# Side-chain swaps in a minibinder against an ENTH domain-containing protein

Target, an ENTH domain-containing protein from Euteleostomi (possibly a single domain): MRGDWGGAGARPISPPLTSLLQTVSINKAINAQEVAVKEKHARTCILGTHHEKGAQTFWSVVNRLPLSGNAVLCWKFCHVFHKLLRDGHSNVLKDSVRYKNELSDMSRMWFSA

Starting minibinder, 94 residues: DKAEEFLKLFKKLYKKAKKKFRKRRRKKEKEERKRRKKGKKDDSDDRAAPRKKREAQFRRFEREFEKWQKRFKRTLQRILKELNKKKKKKKKKR

This is the structural model for those sequences.
């Protein structure tokens, strides 16, 4: 009776798994839904930084999100990025420093807009 | 140097996000209370289950937010400690 879920379980993954899964997981972790960030999506974001040895994909996705206009998005971004700093690849911080102005702009726009 | 400045900006951002998130939750809780008072005249049983679900979601947000705040303080202290160790090693090389 072992076969109910065994079928096409092998994953023929053609594109780089971490790049595609990273993008999907970042969007699922950082969204406007008022629920906590799901651990599985945060873990995939963390693993993605180890696979690419940095945070380039993370910032590529985040830069397209309207973080300054939505408190839930910004809070989830802070939550996920903190997890990346804690458990992600050591290059996460190095890759992030060039986005200093984006952080400053987010903080400023929240109070002026 | 650049890393430390970036972490300070991130800390400021999370503080602002915390305030906005708490304000948003209080506003939503007030609006849900107003809806229930008006809807209570018509049908109170149908609204009890959705209210409990929303309250559970908000309590989960609050617990996760508190956990995140504690983890953030520890993580930031750890990262700053590691950066200071690297600076001391460079100083001693002289």

The site was mostly helical. Binder helix 1 lay along a hydrophobic surface that included target W75, C78, F81, L93, L103 and W110. Helix 2 faced target H79, H82 and R86, and both helices reached the target's E34–V37 loop.

All structures and binding effects described here were computed predictions rather than laboratory measurements. Each candidate was compared with the parent sequence, meaning the best design up to that point.

## 1. L9->E and K28->H

In helix 1, L9 rested against target K100 and L103, and K28 formed a salt bridge with target E34. According to the structural model, the swaps left binding essentially unaffected, and neither was kept. E9 retained both neighbours and added target S104, while H28 made no lasting contact, suggesting that this salt bridge was dispensable.

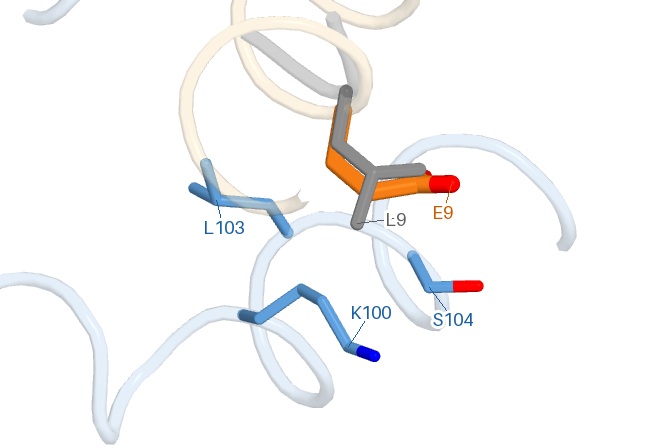
L9->E near target K100, L103 and S104, with the old side chain gray, the new one orange and target residues blue. Here and below, any dashes link polar atoms that lie close in one sampled model; a bond that most other predictions lack is treated as absent in the text.

## 2. L13->P and K20->R

In helix 1, L13 sat among target C74, F77, C78 and M106, and K20 hydrogen-bonded to the backbone of target W110. Under these swaps, the predicted interface became far weaker, and the candidate was discarded. No reliable binding arrangement emerged. Proline, which lacks a backbone hydrogen-bond donor, probably disrupted the helix, although it was not tested alone.

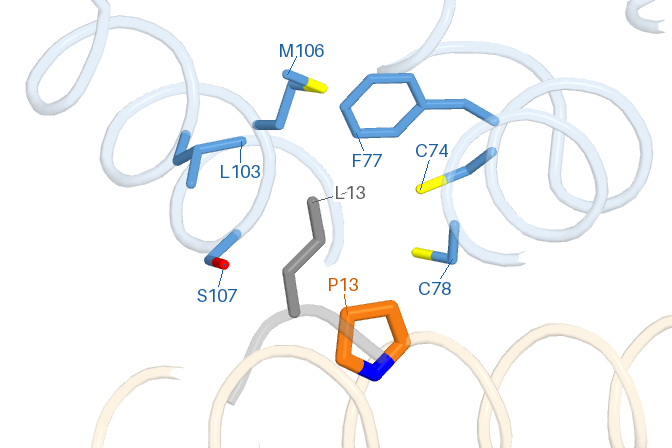
L13->P overlaid on the parent's pose, near target C74, F77, C78 and M106.

## 3. I79->K

I79, in helix 2, touched target L93. The edited binder was expected to bind about as strongly, so the parent sequence stood. K79 hydrogen-bonded to the backbone of target L85, perhaps offsetting the lost hydrophobic contact.

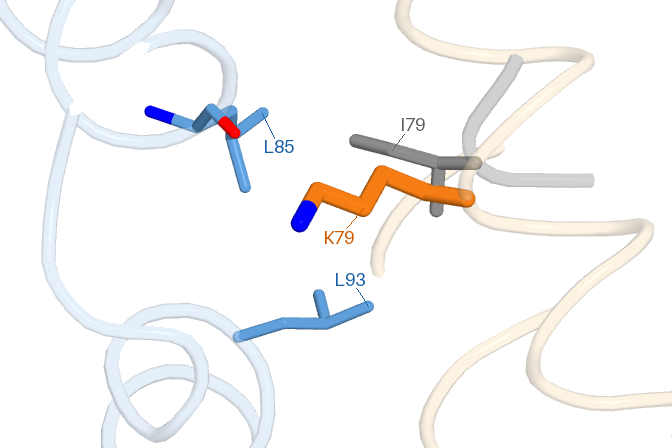
I79->K beside target L85 and L93.

## 4. E64->Y

E64, in helix 2, lay against target H79. Relative to the parent sequence, the swap seemed to leave modelled complex formation unchanged and was not retained. Y64 hydrogen-bonded to target H79 and reached A36, but these extra contacts brought no evident advantage.

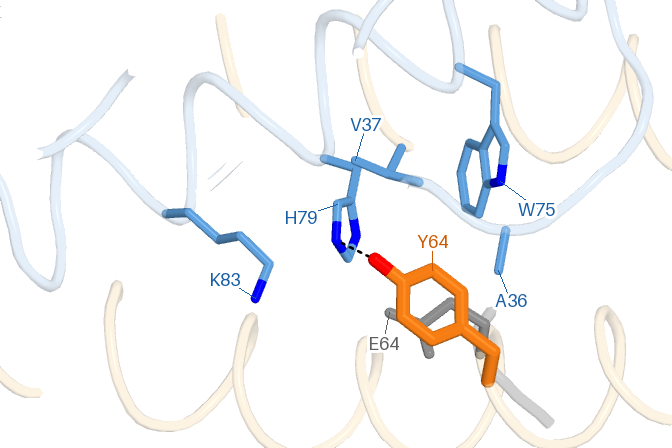
E64->Y near target A36, V37 and H79.

## 5. F65->V and R71->D

In helix 2, F65 contacted target W75, while R71 made a backbone hydrogen bond to target H82 and sat near the positively charged target R86. The model expected binding to rise, and both swaps were carried forward. V65 still touched W75, and D71 hydrogen-bonded to H82 and formed a salt bridge with R86. Replacing repulsion with attraction was a plausible cause, but the two swaps were never separated.

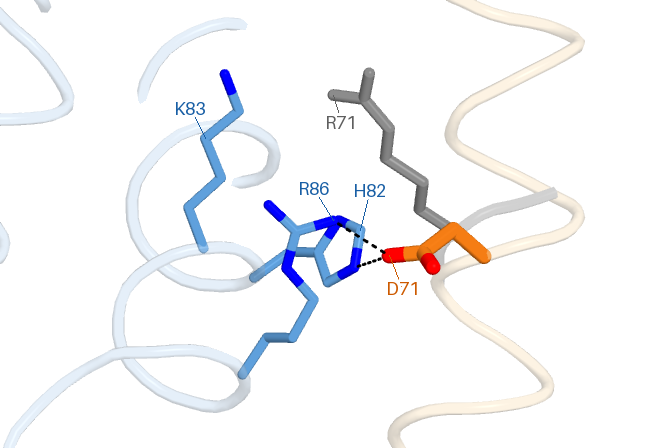
R71->D beside target H82, K83 and R86.

## 6. R24->H

R24, in helix 1, formed a salt bridge with target E34 and touched target V72. With this swap, the binder held the target far more firmly in the prediction, and the candidate became the parent sequence. H24 hydrogen-bonded to E34 and settled against target A71, while binder F58 and F61 gained contacts with target V35 and V37, respectively. A shorter polar side chain may have let the binder sit more snugly against the loop.

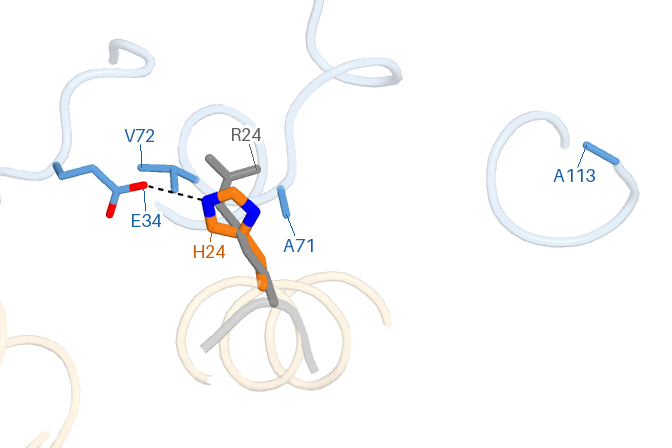
R24->H near target E34, A71 and V72.

## 7. Q57->N and E64->Q

In helix 2, Q57 grazed target A36, and E64 by now had no stable partner on the target. The structural model indicated little change in binding, and neither swap was adopted. N57 met target V35, and Q64 touched target A36, V37 and H79, hydrogen-bonding to the V37 backbone. Losses elsewhere, including binder F58 against V35, may have cancelled these gains.

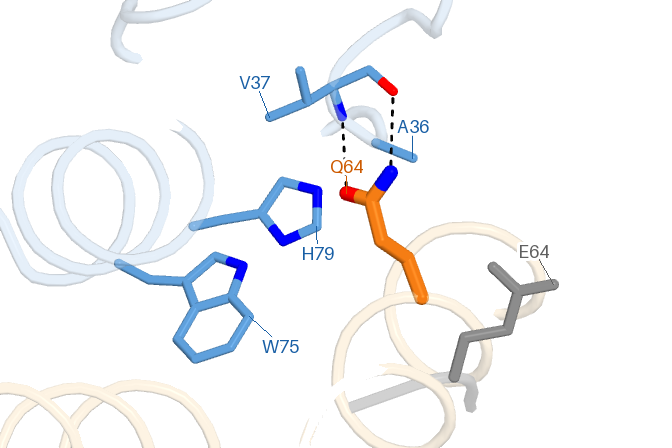
E64->Q near target A36, V37, W75 and H79.

## 8. K16->H and I79->L

K16, in helix 1, lay across target S107, W110 and F111, and I79, in helix 2, now touched target L85. The computed interface became neither appreciably stronger nor weaker, leaving the parent sequence in place. H16 kept only F111, whereas L79 preserved the L85 contact. Reduced packing at binder position 16 appeared tolerable in this combination.

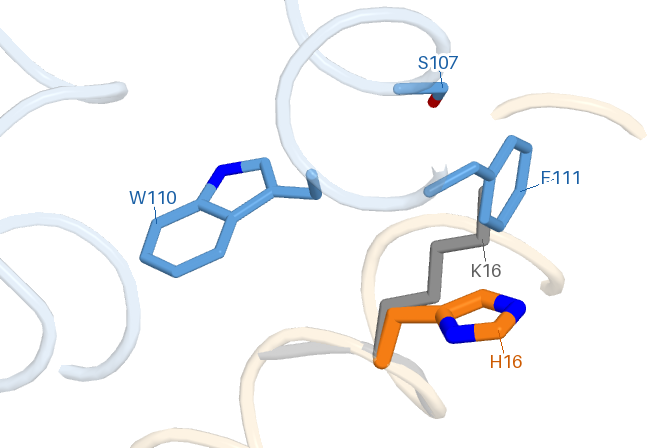
K16->H beside target S107, W110 and F111.

## 9. H24->I

H24, in helix 1, hydrogen-bonded to target E34 and contacted target A71. The edited binder was predicted to bind far less strongly, so histidine stayed. I24 only brushed target A71 and W110, and binder K20 lost its hydrogen bond to the W110 backbone. Isoleucine's side chain could not hydrogen-bond to E34, suggesting that the position needed polarity as well as compactness.

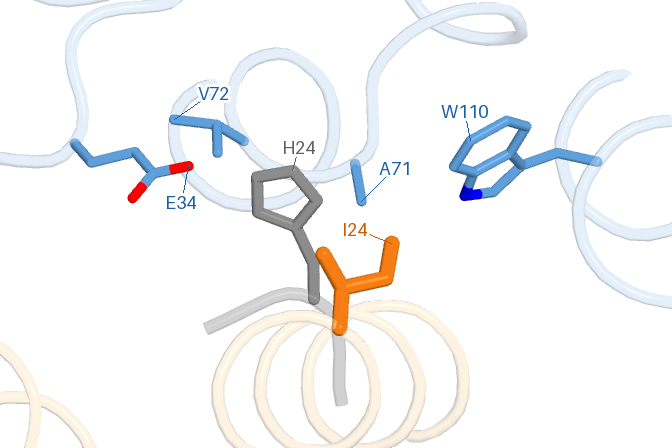
H24->I near target E34, A71, V72 and W110.

## 10. K2->E and F21->V

In helix 1, K2 skimmed target V97, and F21 rested on target V72 and W75. Relative to the parent sequence, the pair seemed to disfavor complex formation in the model and was dropped. E2 gained a salt bridge with target K100, and V21 touched target A71 and W75. However, binder K18 lost W75, H24 lost A71, and R25 lost its salt bridge with target E34. Removing the aromatic ring may have loosened this region.

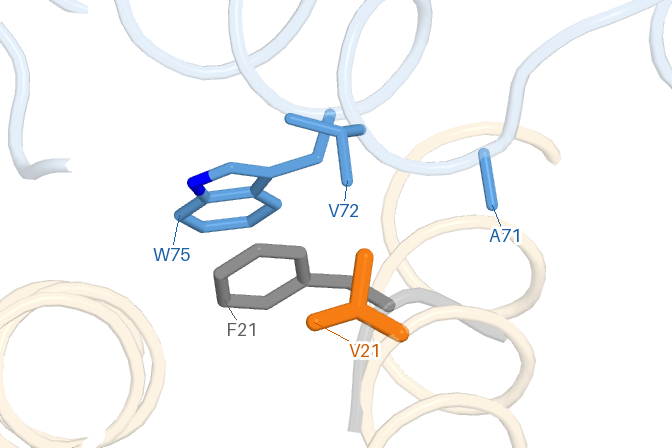
F21->V beside target A71, V72 and W75.

## 11. F6->R

F6, in helix 1, was enclosed by target F81, L93, S96, V97, K100 and L103. The model expected binding to fall sharply, and the swap was rejected. The binder could no longer be placed with confidence, probably because a charged group had replaced a ring in a largely nonpolar pocket.

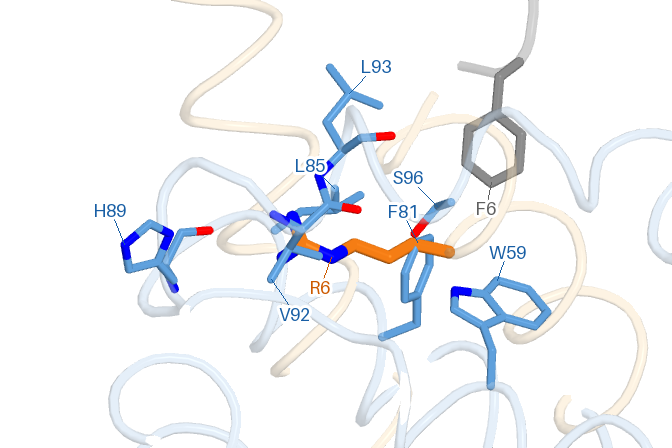
F6->R overlaid on the parent's pose, near target F81, L85, L93 and S96.

## 12. K2->E

K2, at the start of helix 1, made only glancing contact with target V97. With this swap alone, the modelled binder held the target about as firmly, and the parent sequence was retained. E2 likewise grazed V97, without the salt bridge seen in candidate 10. That candidate's decline therefore probably arose from F21->V, alone or in combination.

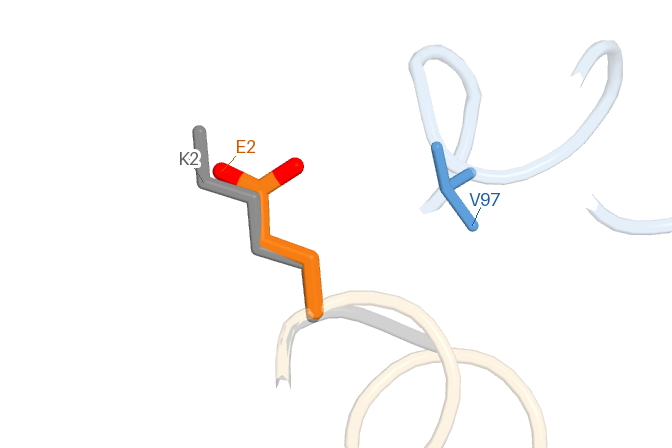
K2->E beside target V97.

## 13. E62->L

E62, in helix 2, had no persistent contact with the target. According to the structural model, the swap greatly decreased binding, and it was not kept. L62 also lacked a steady partner. Binder T75 lost a hydrogen bond to target H82, but the contacts did not explain so large an effect.

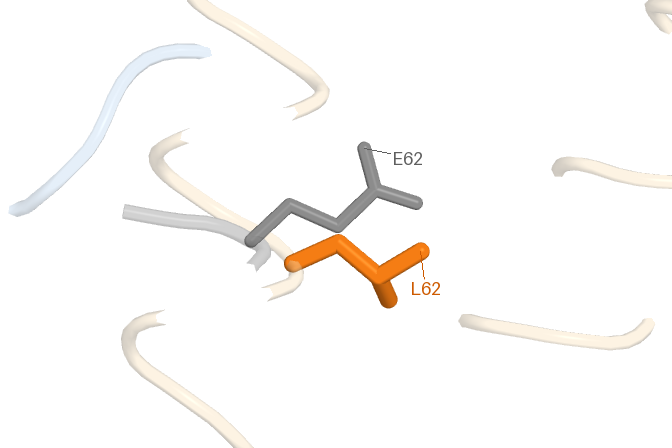
E62->L, with no target residue close enough to be drawn.

## 14. K16->H and E64->Q

K16, in helix 1, contacted target S107, W110 and F111, while E64, in helix 2, had no stable target contact. Under these swaps, the predicted interface became much weaker, and the parent sequence stood. H16 again kept only F111, and Q64 repeated its contacts from candidate 7. Binder H24, R25 and F58 lost their interactions with target A71, E34 and V35, respectively. Each swap had appeared in a neutral candidate, so their combination may have shifted the binder more than either earlier pairing did.

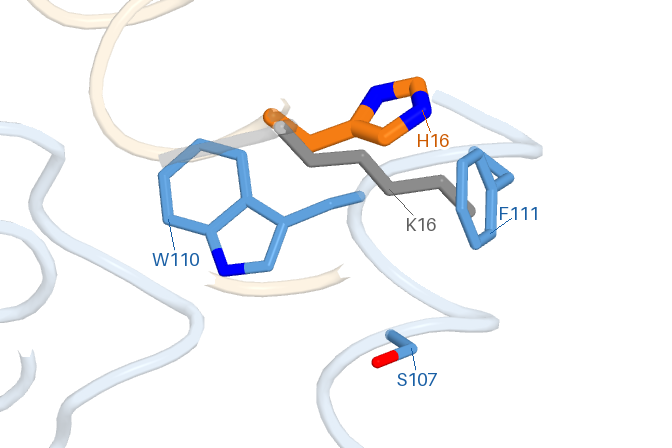
K16->H near target S107, W110 and F111.

## 15. A17->M

A17, in helix 1, nestled among target C74, W75 and W110. The edited binder was expected to bind far less strongly and was set aside. M17 additionally reached target A71 and C78, but binder L13, H24 and F58 lost target M106, A71 and V35, respectively. The larger side chain probably crowded a closely fitted spot.

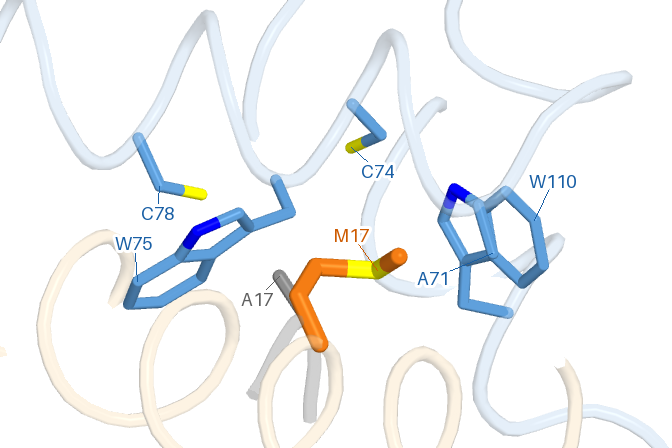
A17->M among target A71, C74, W75, C78 and W110.

## 16. L7->K

L7, in helix 1, leaned on target L93. Relative to the parent sequence, the swap seemed to strongly disfavor predicted complex formation and was not adopted. The model found no dependable arrangement of the complex, possibly because burying a charge against L93 was costly.

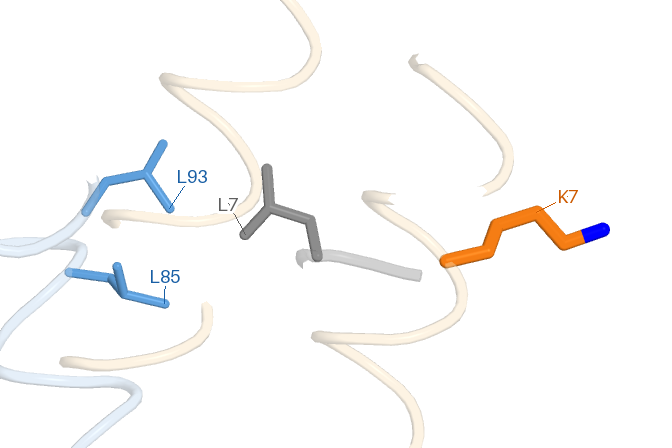
L7->K overlaid on the parent's pose, near target L85 and L93.

## Final design and target preferences

Candidate 6, carrying R24->H, F65->V and R71->D, was the best design. Its interface was modelled with confidence, and it was predicted to bind far better than the starting minibinder.

Final sequence: DKAEEFLKLFKKLYKKAKKKFRKHRRKKEKEERKRRKKGKKDDSDDRAAPRKKREAQFRRFEREVEKWQKDFKRTLQRILKELNKKKKKKKKKR

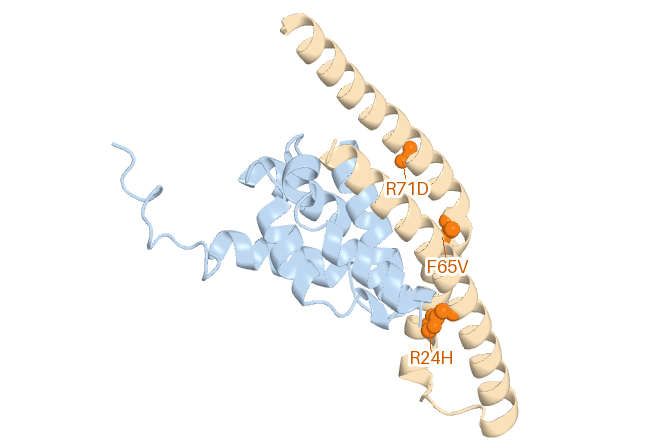
The final complex, with the target pale blue, the binder pale orange and side chains that differ from the start as orange spheres.

The predictions favored a hydrophobic face on binder helix 1: F6 in the pocket around target F81, L7 against target L93 and a small A17 beside target W75. L13 and an aromatic F21 probably contributed too, although both were changed only in paired swaps. Toward the loop, the predictions favored a compact hydrogen-bonding residue, H24, facing target E34. On helix 2, they favored an acidic D71 opposite target R86, together with V65 against W75.

The predictions argued against positive charge at binder positions 6 and 7, bulk at 17, isoleucine at 24, leucine at 62, H16 combined with Q64, and probably proline within helix 1. Binder positions 2, 9, 28, 57 and 79 appeared more tolerant, and extra contacts alone did not ensure stronger predicted binding.